The target is a Knr4/Smi1-like domain-containing protein from Actinomycetes.

Target sequence: MRTRIELAGTFRLNPPASPAAIEREEVAYGGPLPQAYVELLQVSNGMCTDGSLSVLGAEGVVQRNADYEVQTCLPGYFMIGDDGGGSAILLNLRDRRIYEVDMGAMDEASLELCSESLDGLLALGTTLGEREG

Starting antibody Fv, numbered sequentially along each chain: VH: DVQLQESGPSLVKPSQTLSLTCSVTGDSVGRRAWSWIRKFPGNRLEYMGYVLSDGDTYYNPSLKSRISITRDTSKNQYYLDLNSVTTEDTATYYCANGGLQYWGQGTLVTVSA VL: DIVLTQSPATLSVTPGNSVSLSCRASQSVISLLHWYQQKSHESPRLLIKAAAERESGIPSRFSGSGSGTDFTLSINSVETEDFGMYFCQQTGQLPPTFGGGTKLEIK

Here is the predicted structure of the unmutated complex.
């Protein structure tokens, strides 16, 4: 996982998430949150770029996943952020890749590969929309 | 692997305090959330409460004045105290992690005169 | 408290057949509804979390669906080791609550 110093060059950071905040979310979720996301929360409780990439903090992340029916519509994915414009940023729990999907079309056919890993996404600091153009 | 084991009395008299211990191996009690659940005769399950890594607790309002969940990180154990028990507290008591993925084997506690 | 009503109370099935178990919540729990299996003399085992997410190590014949107030656990081609009690549990609102259970038994 990248350090706060490495991330601060690209992201606006928050203080690290408290263990209790993560634990409350895990109680509601019925298990651990994805490990890569928890490691990131321990560095910064959510973060965003000056562009469109926004990563959710711990508080309410399970509620956000439930509100968009991520676990129902896309089993095996977990929403960790958004692009501020209607696309969700999803972590695939099996391959650990990062996908984007239109929140209005939450299905497998609409998924687009965004990055090979969370670390790769953070290194680039961009969403798919920011890369095409 | 996380393992949990309940221990304590199998018989408690009405008006006494029911005290149970959960011994945890494979993880640190001080670094996770931990829960107590009970199952009444007739297969009715009740979530009793949890303790978080910072010591904060949640208690089911149905038990609020009677329940206490504490821990001893040096022994890697956490505890249930349920005060002023009645025969209606007869149940199998389970300890579990916060997300209820790992459960102890359960211990039957009978409350009778 | 949110009441979870499971139906049927008992379901008799011949191994190899498929079944569906219902859990209905008195208020919306969004998708924060979880399914547990408890076999005789064993502790509960988490099968499905967040309505549809299968826990690691759970056979693919188990699947969950639903959101809001109406949830289903499906078991395709029931095997002999699947007999036992099934409970739903919600974490959408405190206190977390459990359903009354469905007993799956051999026909």
């Amino acid at each position: 996982m990248r350090t706060r110093i490495e991330l601060a060059g690209t992201f606006r950071l928050n203080p690290p998430a408290s263990p209790a905040a993560i634990e409350r979310e895990e109680v509601a979720y019925g298990g651990p949150l994805p490990q890569a996301y928890v490691e990131l929360l321990q560095v910064s409780n959510g973060m965003c770029t000056d562009g469109s990439l926004s990563v959710l903090g711990a508080e309410g992340v399970v509620q956000r996943n439930a509100d968009y029916e991520v676990q129902t519509c896309l089993p095996g994915y977990f929403m960790i952020g958004d692009d501020g414009g209607g696309s969700a940023i999803l972590l695939n729990l099996r391959d650990r890749r990062i996908y984007e999907v239109d929140m209005g079309a939450m299905d497998e056919a609409s998924l687009e590969l965004c990055s090979e890993s969370l670390d790769g996404l953070l290194a680039l600091g961009t969403t798919l929309g920011e890369r095409e153009g | 692997d996380v393992q949990l084991q309940e221990s304590g009395p199998s018989l408690v008299k009405p008006s006494q305090t029911l005290s149970l211990t959960c011994s945890v191996t494979g993880d640190s009690v001080g670094r996770r959330a931990w829960s107590w659940i009970r199952k009444f005769p007739g297969n009715r399950l009740e979530y009793m409460g949890y303790v978080l890594s910072d010591g904060d607790t949640y208690y089911n309002p149905s038990l609020k004045s009677r329940i206490s969940i504490t821990r001893d990180t040096s022994k890697n154990q956490y505890y249930l105290d349920l005060n002023s028990v009645t025969t209606e507290d007869t149940a199998t008591y389970y300890c579990a992690n916060g997300g209820l993925q790992y459960w102890g084997q359960g211990t039957l506690v009978t409350v009778s005169a | 408290d949110i009441v979870l009503t499971q139906s049927p109370a008992t379901l008799s099935v011949t191994p190899g057949n498929s079944v569906s178990l219902s859990c209905r919540a008195s208020q919306s729990v969004i998708s924060l509804l979880h399914w547990y299996q408890q076999k005789s003399h064993e502790s509960p085992r988490l099968l499905i979390k967040a309505a549809a997410e299968r826990e690691s190590g759970i056979p693919s014949r188990f699947s969950g669906s639903g959101s809001g107030t109406d949830f289903t656990l499906s078991i395709n081609s029931v095997e002999t080791e699947d007999f036992g009690m099934y409970f739903c549990q919600q974490t959408g609102q405190l206190p977390p609550t459990f359903g009354g259970g469905t007993k799956l038994e051999i026909k």

All structures and binding changes here are computational predictions, and none has been confirmed by measurement.

Round 1. Following the replacement VL A52D, the target is predicted to be bound far worse than by the starting design, which remains the template. VL Ala52, in CDR-L2, only grazes target Gln71, Thr72 and Pro75, yet the aspartate variant has no reliable binding pose. A carboxylate may be costly beside this uncharged patch.

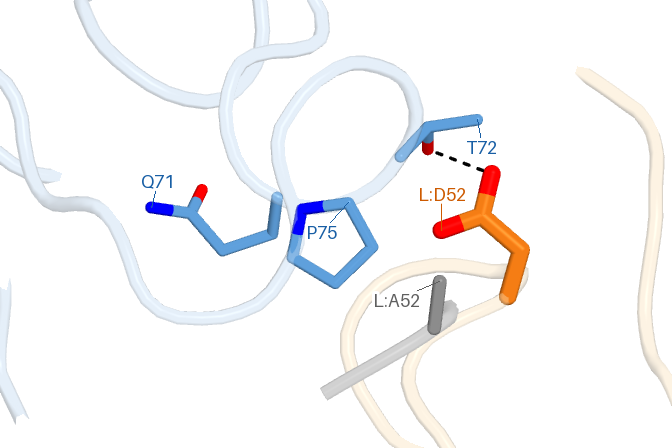
VL A52D near target Gln71, Thr72 and Pro75, with the old side chain gray, the new one orange and target residues blue. Only one of the repeated predictions is pictured each time, with dashes for its possible hydrogen bonds; the discussion ignores those that don't recur across predictions.

Round 2. For this binder, VH R32H with VH L52V is predicted to help binding, and both enter the template. In CDR-H1, histidine touches target Glu23 as lightly as arginine does. In CDR-H2, leucine packs against target Ala20 and Arg24, and valine against Ala20 and Glu23, while VH Ala33 loses its contact with Glu23. The shorter side chain may fit this helix better, but neither replacement is tested alone.

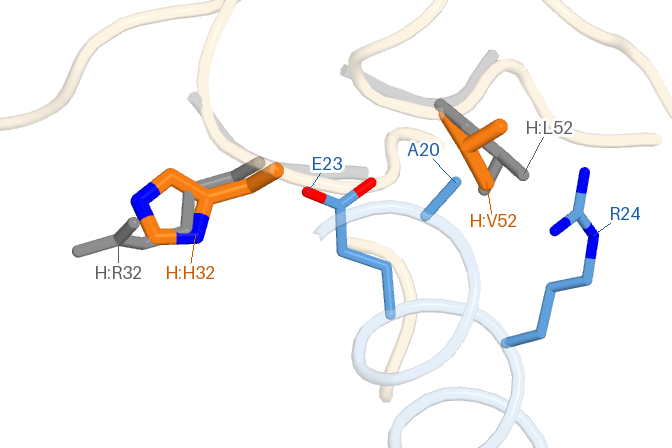
VH L52V and VH R32H with target Ala20, Glu23 and Arg24.

Round 3. Benchmarked against the template, the VL P96F variant ranks higher for predicted binding and is carried forward. The CDR-L3 proline makes no lasting target contact, whereas phenylalanine reaches target Val27. VH Gln101 also gains contact with target Gly30. The likely benefit is that the ring covers a hydrophobic side chain, joining VH Tyr50 around that valine.

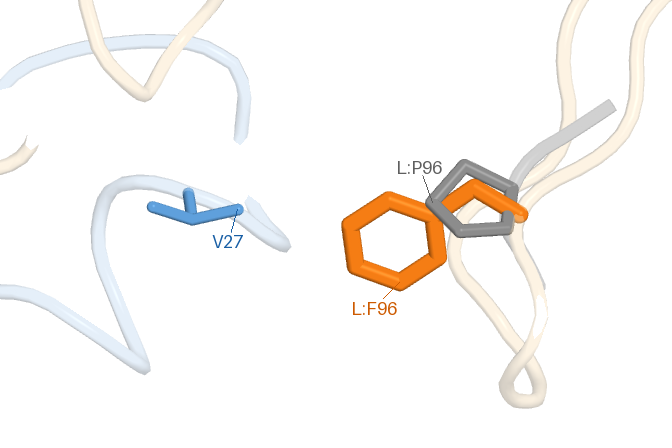
VL P96F with target Val27.

Round 4. The variant combining VH G99A with VL I30A, S31T and G92Q is a keeper, predicted to bind better, and becomes the template. VH Ala99, in CDR-H3, rests on target Gly30 and Gly31, which the old glycine only brushes. In CDR-L1, VL Ala30 retains target Ala66 but gives up Gln63, and VL Thr31 reaches target Glu69. In CDR-L3, VL Gln92 hydrogen-bonds to target Gln63, where glycine offers no steady contact.

Elsewhere, VL Ala50 meets target Tyr29, VL Ser67 meets Glu69, and the VL Gly66 backbone hydrogen-bonds to Thr72, although VH Gln101 lets go of Gly30. The interface broadens, but the credit belongs to the four replacements together.

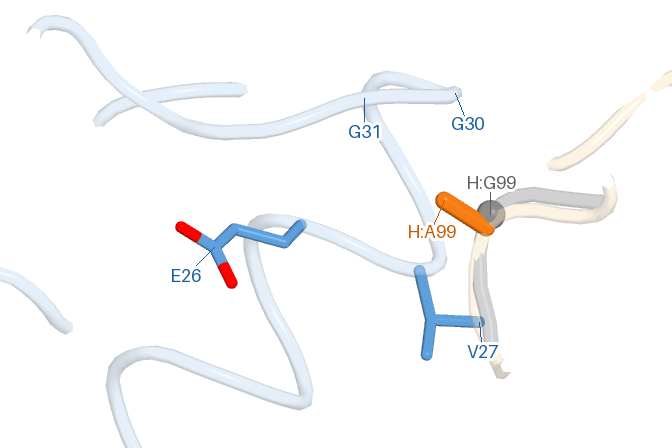
VH G99A with target Glu26, Val27, Gly30 and Gly31.

Round 5. VL T31K with VL L32Y is expected to weaken binding greatly, so the template stands. VL Thr31 lies against target Glu69, and VL Leu32 against Val62 and Ala66. Lysine might seem a good partner for the glutamate, but no dependable pose emerges. Tyrosine could be too large for the leucine's hydrophobic site, though either replacement may be responsible.

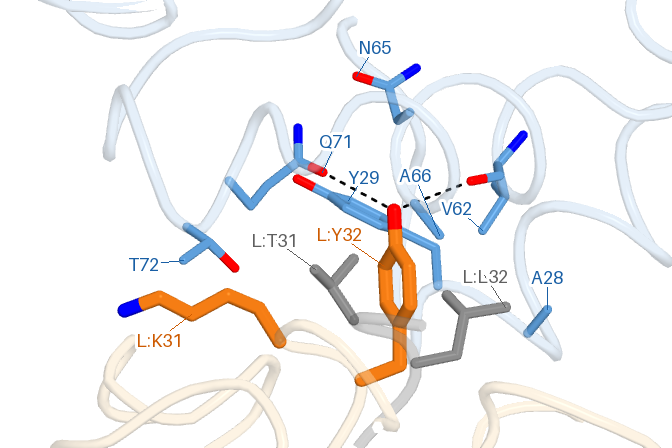
VL L32Y and T31K with target Tyr29, Val62, Ala66 and neighboring residues.

Round 6. Against the target, the variant with VH Y50D and VL T31Y, A50Y and A52W performs far worse than the template in prediction, and is set aside. The model cannot place it with confidence. Aspartate puts a charge where VH Tyr50 covers target Val27. The three VL replacements put large rings where small residues lie close to target Tyr29, Glu69 and Gln71. Both lost packing and crowding are plausible causes.

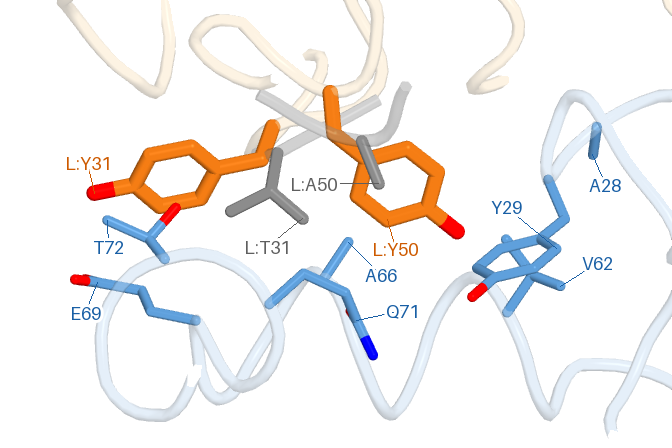
VL T31Y and A50Y with target residues including Tyr29, Glu69, Gln71 and Thr72.

Round 7. Following VH S53T and G98S with VL A52S and E53D, predicted binding is far worse, and the template is unchanged. Locally, these replacements look harmless. VH Thr53 keeps both of serine's hydrogen bonds to target Glu23 and adds packing, while VH Ser98, like the glycine, skims target Val27. VL Ser52 gains a hydrogen bond to the target's Gln71 backbone, and VL Asp53 preserves the one to Tyr29.

Around them, VH Ala33 regains target Glu23, but VH Tyr50 loses Val27, VH Val52 loses the contact it has by now made with Arg24, and VL Gly66 loses Thr72. Conservative replacements can apparently add up to a poorer overall fit.

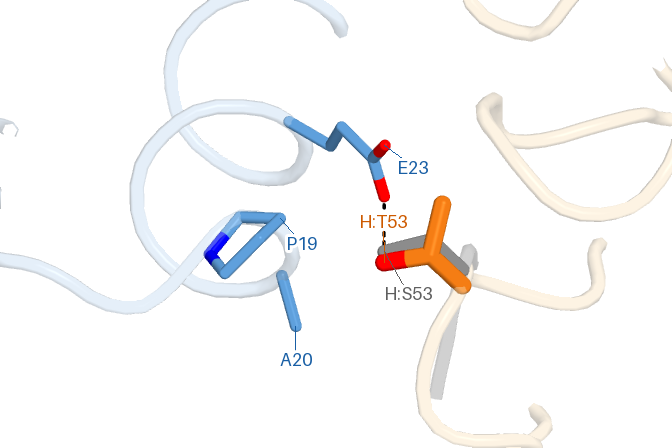
VH S53T with target Pro19, Ala20 and Glu23.

Round 8. For this binder, VL T91I hinders predicted binding and is not kept. Threonine, in CDR-L3, both packs against target Ala28 and hydrogen-bonds to its backbone, whereas isoleucine can only pack. New contacts with target Gly30 and Thr72 come with the loss of VL Leu32 on Val62, VL Ala50 on Tyr29 and the VL Gly66 bond to Thr72. The hydroxyl probably helps hold VL in position.

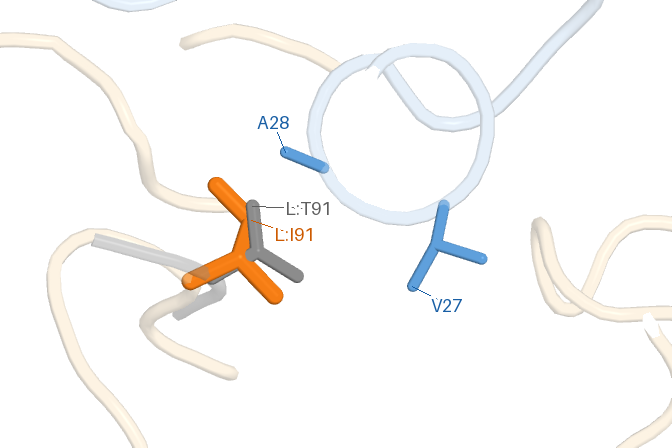
VL T91I with target Val27 and Ala28.

Round 9. Benchmarked against the template, the variant with VH G98Y and VL A30F ranks far lower for predicted binding and is discarded. The tyrosine reaches target Glu26 and Gly31, and the phenylalanine adds Asp67 to the existing Ala66 contact. VH His32 and VL Glu53 also gain contacts, while VH Gln101 loses target Gly31. These changes do not readily explain so large a drop, although both rings lie against acidic side chains, which may suit them poorly.

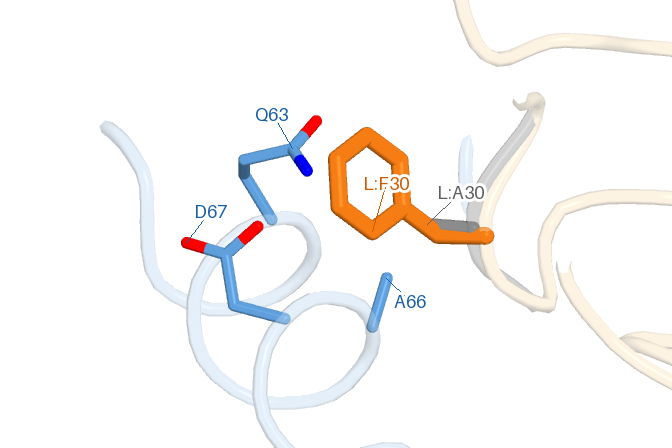
VL A30F with target Gln63, Ala66 and Asp67.

Round 10. The VL K49R variant brings no predicted gain and no loss, so the template keeps lysine. This framework residue lies against target Tyr29 and Gly30. Arginine retains both, extends to Gly31 and hydrogen-bonds to the Gly30 backbone. Either long, basic side chain seems to serve, and an extra hydrogen bond need not mean a better design.

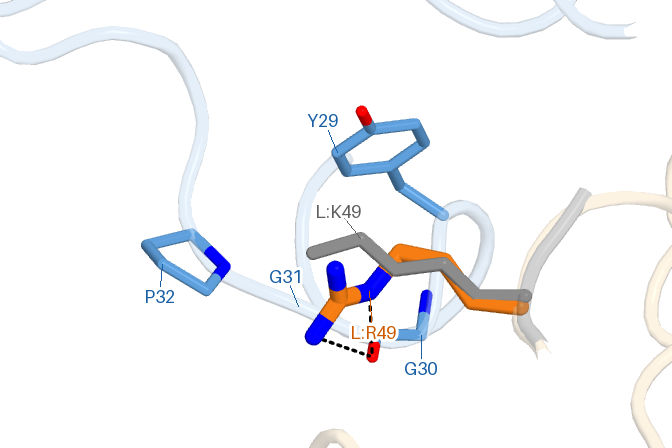
VL K49R with target Tyr29, Gly30, Gly31 and Pro32.

Round 11. VH V52F is expected to weaken binding, and valine stays. Valine spans target Ala20 and Arg24, but phenylalanine holds only Arg24. VL Thr31 picks up target Ala66, while VH Tyr50 loses Val27 and VH Ala99 loses Gly31. The ring may prop VH away from the helix, consistent with the earlier gain when a smaller residue was introduced here.

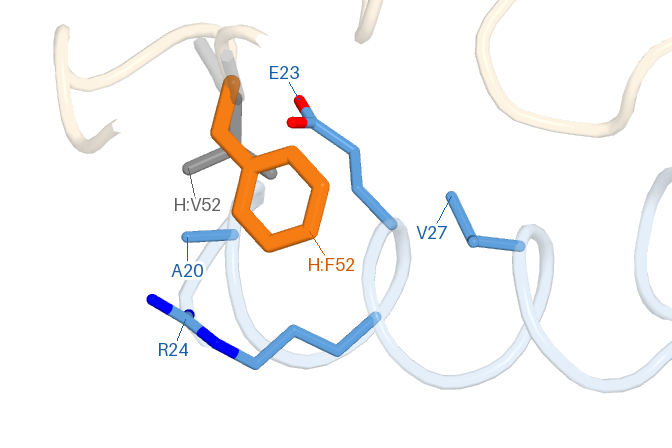
VH V52F with target Ala20, Glu23, Arg24 and Val27.

Round 12. Against the target, the VH D56S variant is modelled to perform on par with the template, which retains aspartate. The CDR-H2 salt bridge to target Arg24 becomes a hydrogen bond to the same residue. A neutral polar partner appears sufficient, perhaps because surrounding water weakens the value of the charge pair.

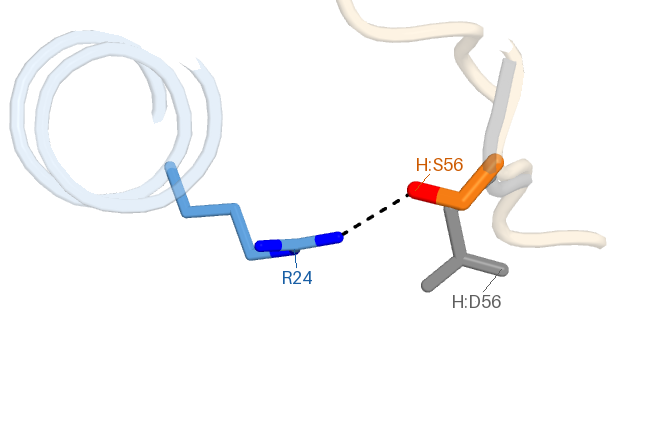
VH D56S with target Arg24.

Round 13. Following VH A99L with VL T31V, L32G and T91P, the target is predicted to be bound far worse, with no trustworthy pose, and the template holds. VH Leu99 may crowd target Gly30 and Gly31. VL Val31 removes a hydroxyl beside target Glu69, VL Gly32 removes the side chain covering Val62 and Ala66, and VL Pro91 cannot donate a hydrogen bond to Ala28. Their individual costs cannot be separated.

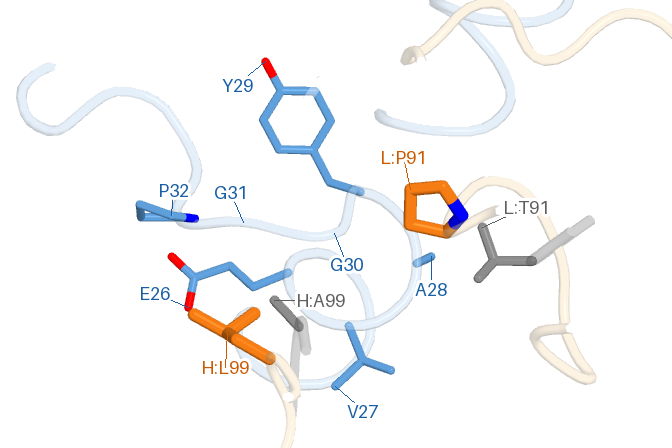
VH A99L and VL T91P with the target stretch from Glu26 to Pro32.

Round 14. For this binder, VL K49T with VL T91F severely hinders predicted binding, and neither is adopted. The short VL Thr49 loses target Tyr29 and scarcely reaches Gly30. VL Phe91 leaves target Ala28, giving up the hydrogen bond, and settles on Tyr29 and Gly30. The binder shifts, so that VH Val52 loses target Arg24, and VH Ala99 and Gln101 lose Gly31. This again suggests a positioning role for VL Thr91, though the lost lysine may matter too.

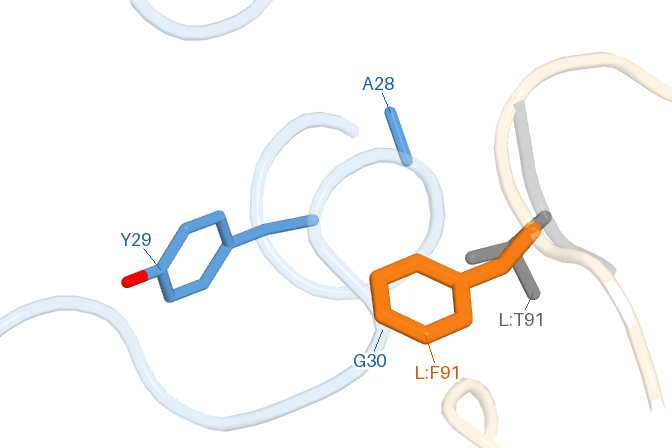
VL T91F with target Ala28, Tyr29 and Gly30, the old binder laid onto the new pose.

Round 15. Benchmarked against the template, the variant with VH V52R and S53R and VL H34Y and A50N ranks far lower for predicted binding and is dropped. It has no convincing pose. The arginines replace compact residues at target Ala20, Glu23 and Arg24, risking crowding and repulsion from Arg24 despite the nearby glutamate. Tyrosine replaces VL His34, which hydrogen-bonds to the target's Ala28 backbone, and asparagine adds polar bulk where VL Ala50 meets Tyr29 and Gln71. Any of these could contribute.

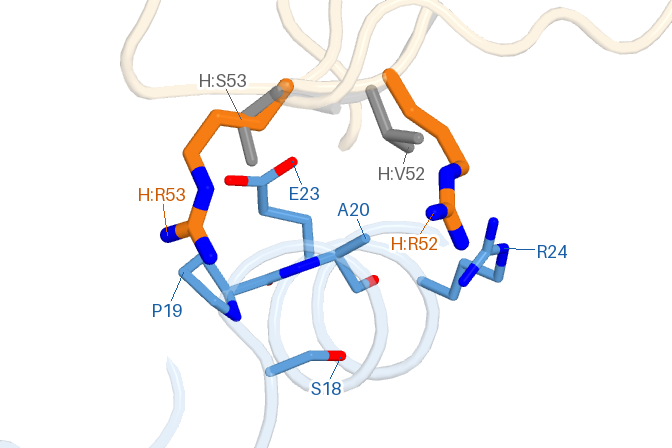
VH S53R and V52R with target residues including Ala20, Glu23 and Arg24, the variant laid onto the earlier design's pose.

The best design is the template from round 4, carrying VH R32H, L52V and G99A and VL I30A, S31T, G92Q and P96F. It has a confidently modelled interface and is predicted to bind far better than the starting design.

Final sequence: VH: DVQLQESGPSLVKPSQTLSLTCSVTGDSVGRHAWSWIRKFPGNRLEYMGYVVSDGDTYYNPSLKSRISITRDTSKNQYYLDLNSVTTEDTATYYCANGALQYWGQGTLVTVSA VL: DIVLTQSPATLSVTPGNSVSLSCRASQSVATLLHWYQQKSHESPRLLIKAAAERESGIPSRFSGSGSGTDFTLSINSVETEDFGMYFCQQTQQLPFTFGGGTKLEIK

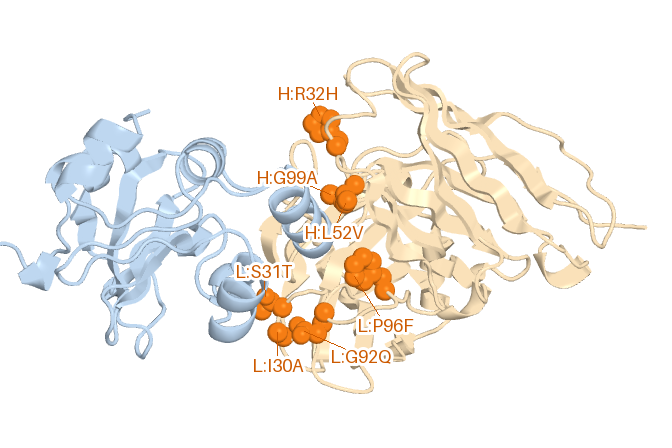
The whole final complex, with the target pale blue, the binder pale orange and side chains that differ from the start as orange spheres.

The predictions favor a close fit along the target's helix from Ala20 to Tyr29. That means a compact hydrophobic residue at VH 52, aromatic cover for Val27 from VH Tyr50 and VL Phe96, and hydrogen bonds to the Ala28 backbone from VL Thr91 and His34. Target Glu23 is met by VH Ser53, and Arg24 accepts aspartate or serine at VH 56. Around target Tyr29 to Gly31, the preferred design uses alanines at VH 99 and VL 50, with lysine or an equally rated arginine at VL 49. On the target's Val62 to Thr72 stretch, it uses small residues at VL 30 and 31, leucine at VL 32 and a glutamine at VL 92 to bond with Gln63.

The clearest things to avoid are aspartate at VL 52, phenylalanine at VH 52 and loss of the hydroxyl at VL 91. Combinations that put bulky side chains into the small, close-lying positions are also disfavored, even when they add contacts.